# A nanobody against SecB

The target is preprotein translocase subunit SecB from Bacteroidota, possibly a single domain of it: MEKAAFTLTNYQFEKVNIDLTQHTSNDLLLDFDPKGAYINQESVYELTFVVTIFVQGQTAPFVLVQCKGWFNFENLSSYEAIPDYFYRNAIAILFPYVRAYVSLVTTQANVPGVIIPTLNLSGLEGSLKNNTTQK

The starting nanobody, numbered sequentially along its chain, is: QVQLQESGGGLVQAGGSLRLSCAASGRILFPLNMGWFRQAPGTEREFVAAISRSDGSTYYADSVKGRFTISIDKAKNTVYLQMNSLKPEDTAVYYCAAGAGDIRGPDWDYWGQGTQVTVSS

Backbone model:
Amino acid sequence: MEKAAFTLTNYQFEKVNIDLTQHTSNDLLLDFDPKGAYINQESVYELTFVVTIFVQGQTAPFVLVQCKGWFNFENLSSYEAIPDYFYRNAIAILFPYVRAYVSLVTTQANVPGVIIPTLNLSGLEGSLKNNTTQK
Amino acid sequence: QVQLQESGGGLVQAGGSLRLSCAASGRILFPLNMGWFRQAPGTEREFVAAISRSDGSTYYADSVKGRFTISIDKAKNTVYLQMNSLKPEDTAVYYCAAGAGDIRGPDWDYWGQGTQVTVSS
């Protein structure tokens, strides 16, 4: 494991949209879309993680949840020094909050609750790294 | 839970072709890497081919490269394995697998029951 330590310091659900007019079936497709921004002056990484829920076969979503998480680094010299394992670990740290929130909002809307299974999302590491910008 | 169902196995002469299909179903689906593994009697299960959920990149074992082609129909949540120029050593039970982890890693979350492919000489 690399020596660059990092900590989730805050998170916030920025956008929540639920459109029950699009809930025509309980056969669902989930999509995960992680994006990042590194703020050089503060050595802070912003992870934006969007979950979108569709009825299978439809293109209009019935749920969208956008969560932002802030990560502080210790002993990071530059953006280029961010270790590759950070990207998958940041997703793994934020994902449980997003999973719980999706379950909460769908259950409270009085539809069969959407429980995202516990997943190893390490396959999103490359996508997040490629979708990370500097500020 | 995600369920994987393979089809398209059977008996074929050496030099022939088969196309395997694997349909993913379940109340809740999500984009997963899809792959094929195989196991002959008395051997360990071995990787055959995989396709990335994110960008469609494909990966093949050296023993099948140039002969097998993996593809996916995202609308049907179905992955295919086109197997050409089949050899007797391709005889095995072929398993479909799906996972959210690193496509080149060992962690595959879902597995089908397998379909038999037999290549006669």

All structures and binding changes here are computed predictions, not measurements.

## The CDR1 and CDR3 backbones

The first variant is R27G/A100T. In CDR1, Arg27 pairs backbones with target Leu28; in CDR3, Ala100 packs on target Leu121 and pairs with Gly123. With both substitutions, binding is predicted to weaken. No reliable pose emerges, perhaps because glycine makes CDR1 too flexible. The starting design remains the incumbent.

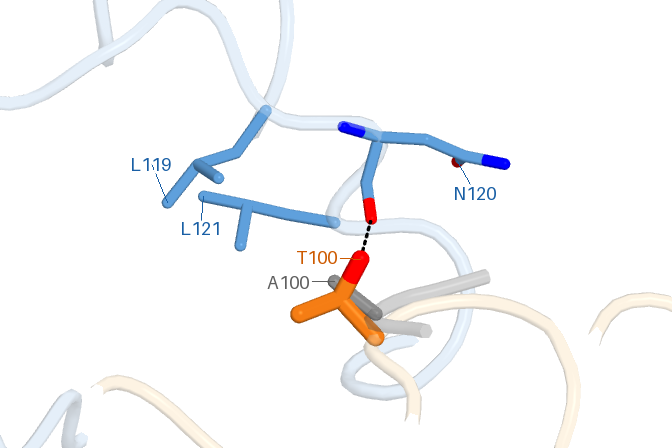
A100T beside target Leu119, Asn120 and Leu121, with the old side chain gray, the new one orange and target residues blue. In every panel, a dashed line is a polar contact in that particular model; only those that persist from model to model count as bonds in the text.

L29M/A100T combines the same threonine with a change at binder Leu29, which pairs backbones with target Leu28 and Leu30 and touches Gln56. Scoring suggests better binding, and this becomes the incumbent. Met29 keeps the pairing but leaves Gln56, while Thr100 adds a hydrogen bond to the target's Asn120 backbone, a plausible source of the gain. Binder Arg27 also forms a salt bridge with target Asp27.

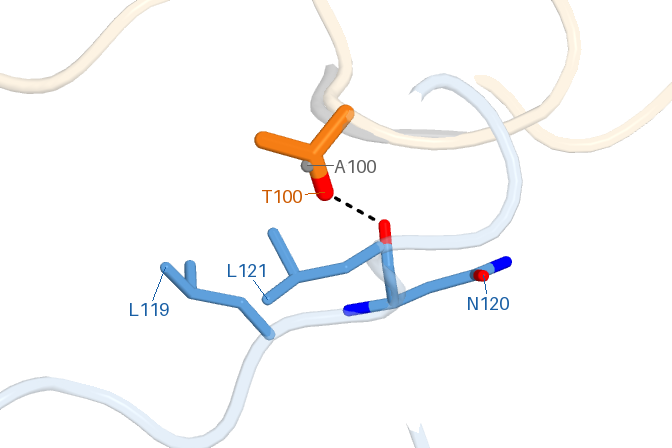
A100T beside target Leu119, Asn120 and Leu121.

M29S/T100A shortens both of those residues, Met29 on the target's Leu28–Leu30 strand and Thr100 against its Asn120–Gly123 stretch. The predicted grip loosens sharply, and the model cannot place the binder confidently. Only Ser29 distinguishes this from the starting design, so position 29 probably needs a sizeable nonpolar side chain.

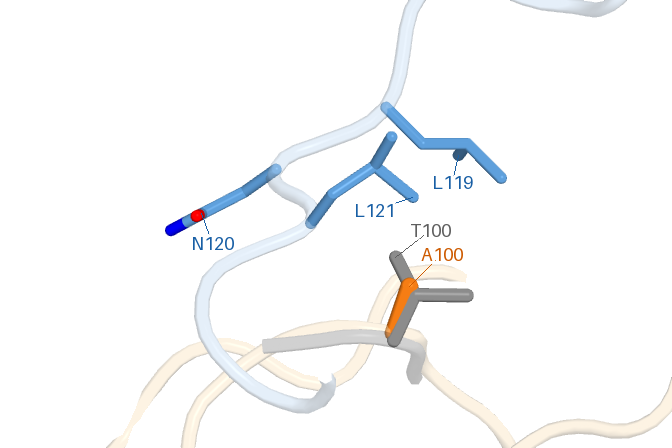
T100A beside target Leu119, Asn120 and Leu121.

G101A/Y110F alters binder Gly101, backbone-paired with target Asn120, and Tyr110, which grazes target Leu119. Relative to the incumbent, it is a better predicted binder and takes over. Ala101 keeps the pairing and packs on Asn120, while Phe110 makes no lasting contact. Binder Thr100 now reaches target Leu119, and Asp102 packs on Ser122. The added methyl may steady CDR3, though neither substitution is tested alone.

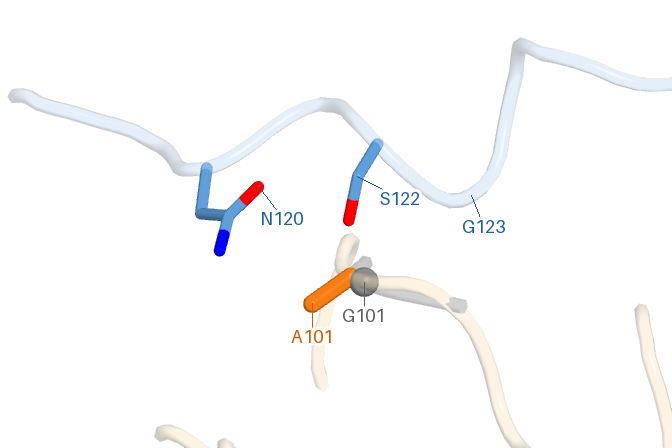
G101A beside target Asn120, Ser122 and Gly123.

M29L/T100A restores the original residues in place of Met29, paired with the target strand, and Thr100, packed on target Leu119 and Leu121. If these are introduced, binding is expected to weaken greatly. Leu29 keeps the pairing and regains target Gln56, but Ala100 disengages and Ala101 loses target Asn120. This suggests that the threonine helps seat its neighbor.

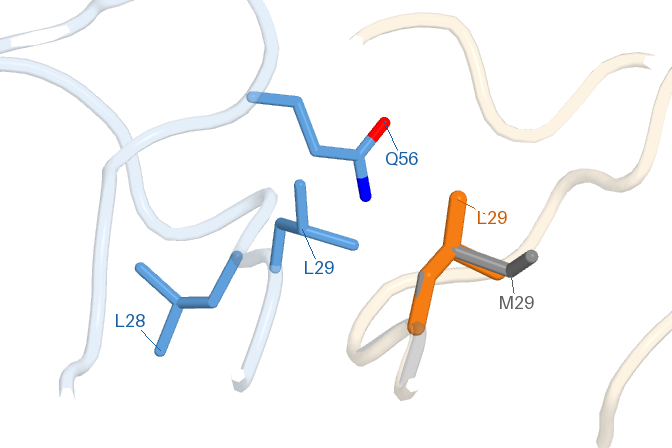
M29L beside target Leu28, Leu29 and Gln56.

T100A/D102N removes the same threonine along with Asp102, which forms a salt bridge with target Arg88 and contacts Ser122. Scoring suggests much poorer binding. No dependable pose remains, plausibly because CDR3 loses a hydroxyl and a charge together.

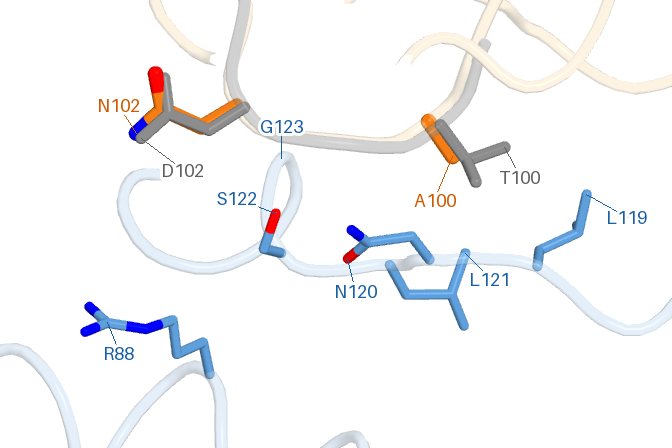
T100A/D102N beside target Arg88 and Leu119 through Gly123.

I28G/T100F changes binder Ile28, now only brushing target Leu28 and Leu30, and Thr100 against target Leu119 to Leu121. The modelled grip loosens sharply, with no convincing pose. Glycine gives up a nonpolar contact, and phenylalanine may be too bulky so close to the target backbone.

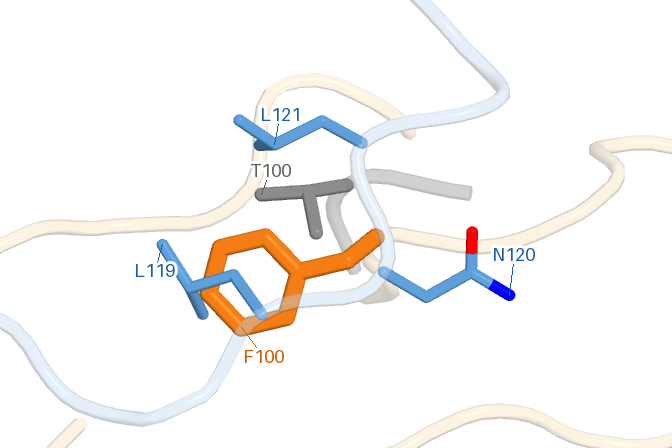
T100F laid onto the incumbent's pose, beside target Leu119, Asn120 and Leu121.

## The hydrophobic patch and its surroundings

F30Y/P31V involves binder Phe30, which lies on a patch of target Leu30, Phe32, Pro117 and Leu119, and Pro31, which touches target Asp31 and Phe32. The variant is predicted to bind about as well as the incumbent, which stays. Tyr30 keeps the ring's contacts, while Val31 has no steady partner. Binder Leu32 gains target Gly123 and Leu124, perhaps offsetting contacts that CDR3 loses.

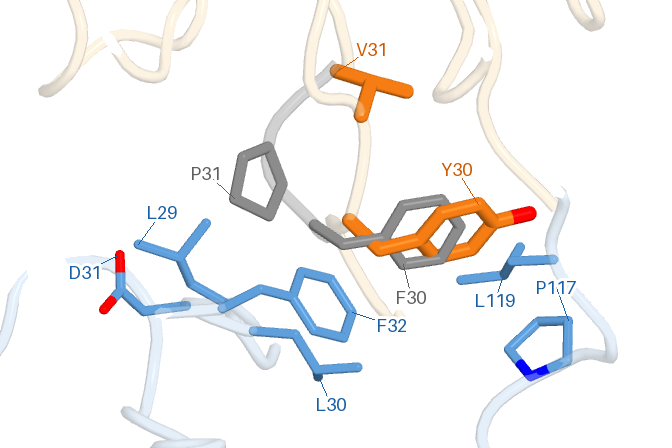
F30Y/P31V beside target Leu29 through Phe32, Pro117 and Leu119.

F30I/D102Y replaces the ring on that patch and the aspartate facing target Arg88. With these in place, binding is expected to weaken greatly. Ile30 no longer reaches target Pro117, and Tyr102 keeps only a backbone hydrogen bond to target Ser122. Reduced packing and the lost salt bridge could both contribute.

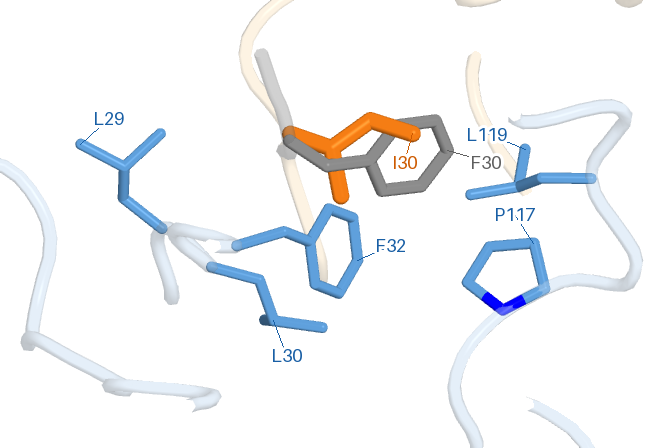
F30I beside target Leu29, Leu30, Phe32, Pro117 and Leu119.

R27M/T100I changes Arg27, whose backbone bonds to target Leu28 and Gln56, and Thr100, hydrogen-bonded to target Asn120. Scoring suggests far poorer binding, and no pose is trustworthy. Isoleucine is branched like threonine but lacks its hydroxyl, and methionine cannot form a salt bridge with target Asp27; either loss might matter.

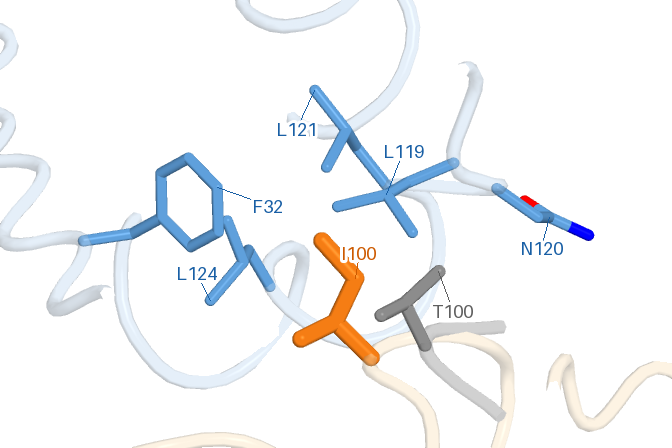
T100I beside target Phe32, Leu119, Asn120, Leu121 and Leu124.

I28D/F30Y alters binder Ile28, lightly touching the target's strand leucines, and Phe30 on the adjoining patch. The predicted grip loosens drastically, leaving no confident placement. Tyr30 is tolerated in F30Y/P31V, so the likelier cause is a carboxylate among nonpolar side chains.

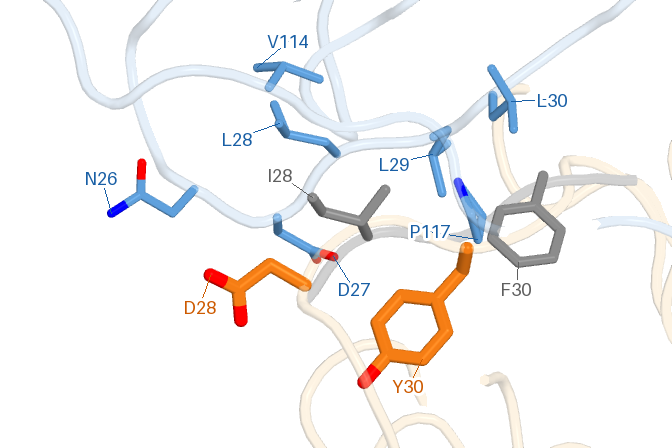
I28D/F30Y beside target Asn26 through Leu30, Val114 and Pro117.

F30R/D102L again replaces the ring on the patch and the partner of target Arg88. Against the incumbent, this is a far poorer predicted binder, without a settled pose. The chemistry looks inverted, with a charge facing a greasy surface and a hydrocarbon facing an arginine.

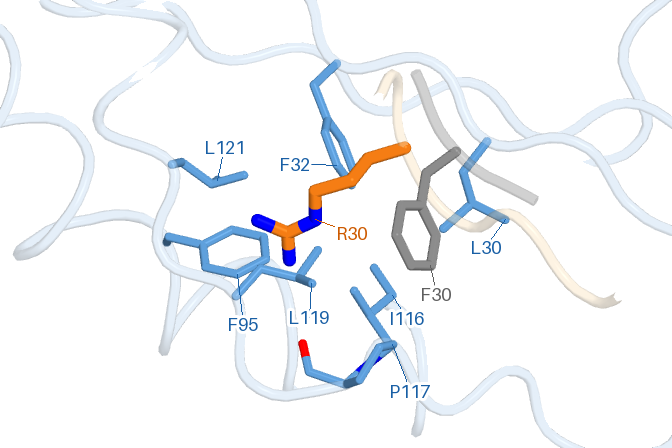
F30R laid onto the incumbent's pose, beside target Leu30, Phe32, Phe95, Ile116, Pro117, Leu119 and Leu121.

I28L/R53Y changes the loosely packed binder Ile28 and, in CDR2, Arg53, which has no steady target contact. With both introduced, binding is predicted to improve, making this the incumbent. The binder's new Leu28 packs on target Leu28, Leu30 and Val114, although its Phe30 loses target Phe32. Leucine branches farther from the backbone and may fit this surface better. Tyr53 stays unengaged, but an indirect contribution cannot be excluded.

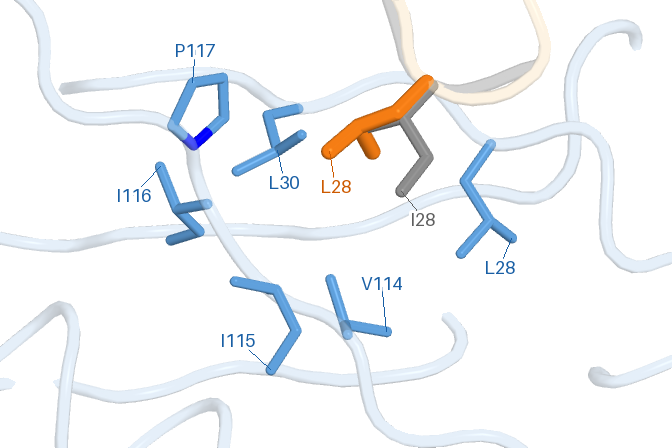
I28L beside target Leu28, Leu30 and Val114 through Pro117.

L28V/P31I shortens that leucine and replaces binder Pro31, now just skimming target Leu30 and Asp31. Scoring suggests much poorer binding, with no reliable pose. Valine may fall short of the target's nonpolar cluster, though losing proline could also unsettle the loop.

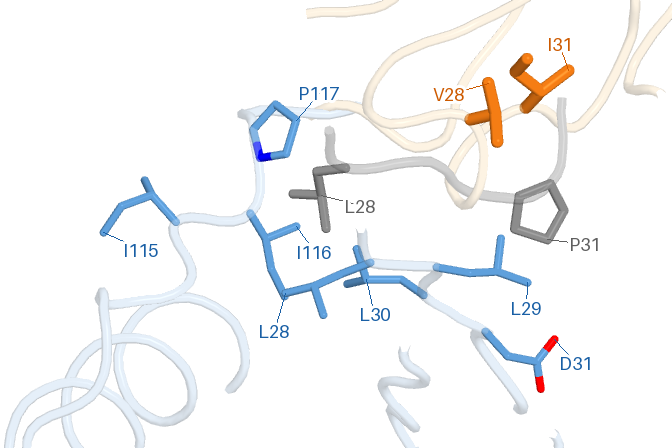
L28V/P31I laid onto the incumbent's pose, beside target Leu28 through Asp31 and Ile115 through Pro117.

## CDR1 packing and CDR3 polar contacts

F30L/D102Q changes binder Phe30, resting on target Leu30, Pro117 and Leu119, and Asp102, salt-bridged to target Arg88. The computed grip loosens sharply. Leu30 in the binder touches the same residues as the ring, and Gln102 keeps target Ser122 while trading Arg88 for a hydrogen bond to Glu125. The lost charge pair is the most visible explanation, though leucine may also cover the patch less well.

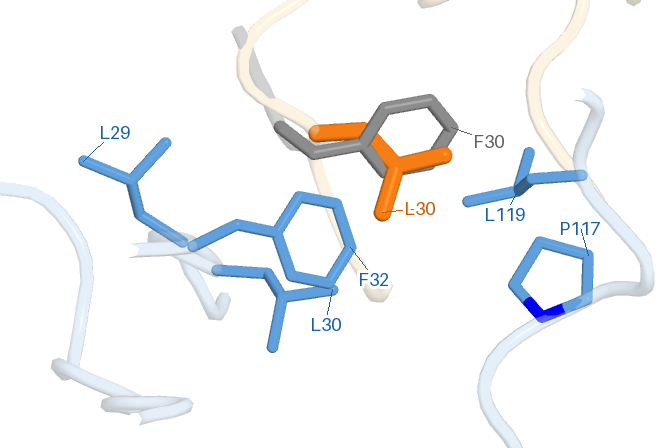
F30L beside target Leu29, Leu30, Phe32, Pro117 and Leu119.

F30E/D107E replaces the same ring and lengthens binder Asp107, which hydrogen-bonds to target Asn120. Compared with the incumbent, this makes a far poorer predicted binder, and no credible pose is found. Burying glutamate on the nonpolar patch is probably costlier than the conservative change at 107.

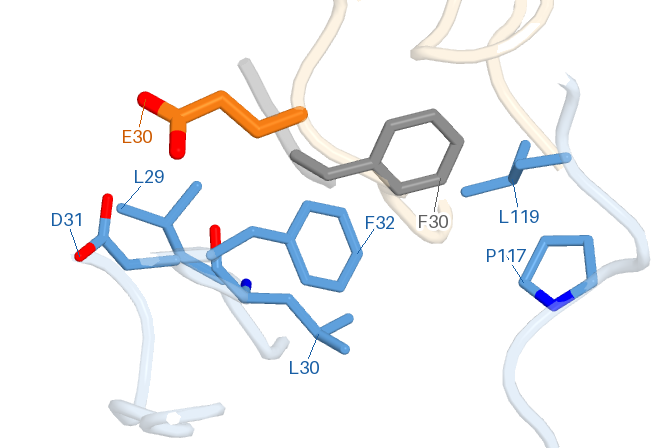
F30E laid onto the incumbent's pose, beside target Leu29 through Phe32, Pro117 and Leu119.

P31L/A101P changes binder Pro31, lightly touching target Leu30 and Asp31, and Ala101, which packs on and pairs with target Asn120. If both are introduced, binding is expected to weaken greatly. The model finds no secure placement. Proline has no amide hydrogen and restricts the backbone, which could break the pairing at 101.

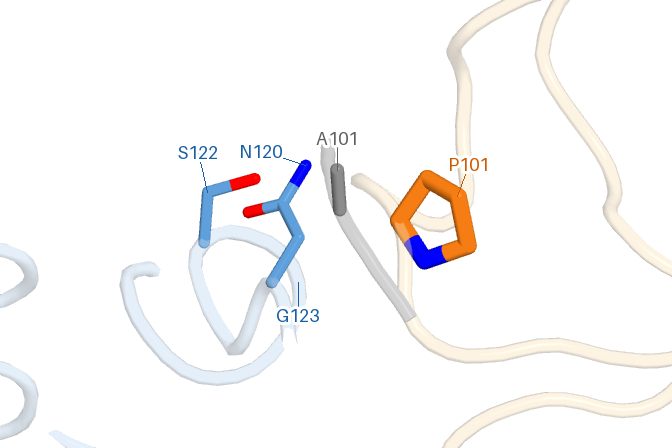
A101P beside target Asn120, Ser122 and Gly123.

## What SecB wants from a binder

The best design carries I28L/L29M/R53Y/A100T/G101A/Y110F. It is predicted to bind far better than the start, with moderate confidence in its interface.

Its sequence is: QVQLQESGGGLVQAGGSLRLSCAASGRLMFPLNMGWFRQAPGTEREFVAAISYSDGSTYYADSVKGRFTISIDKAKNTVYLQMNSLKPEDTAVYYCAAGTADIRGPDWDFWGQGTQVTVSS

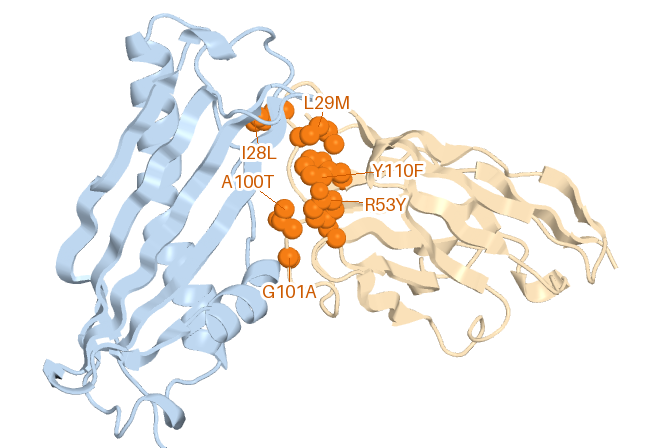
The final complex, with the target pale blue, the binder pale orange and side chains that differ from the start as orange spheres.

The predictions favor two loops lying backbone to backbone with the target. In CDR1, Arg27 and Met29 pair with the target's Leu28–Leu30 strand, and the arginine also meets target Asp27. Position 28 favors leucine against target Leu28, Leu30 and Val114, and position 30 an aromatic ring over target Leu30, Pro117 and Leu119.

In CDR3, the predictions favor threonine at 100, small enough to sit by target Leu119 and Leu121 and able to hydrogen-bond to the Asn120 backbone. Alanine at 101 and aspartate at 107 also engage Asn120, and aspartate at 102 supplies the charge opposite target Arg88.

They disfavor charges at binder positions 28 and 30, very small residues from 27 to 29, bulky hydrophobes at 100, proline at 101 and a neutral residue at 102. Because the substitutions come in pairs, these single-position preferences remain inferences.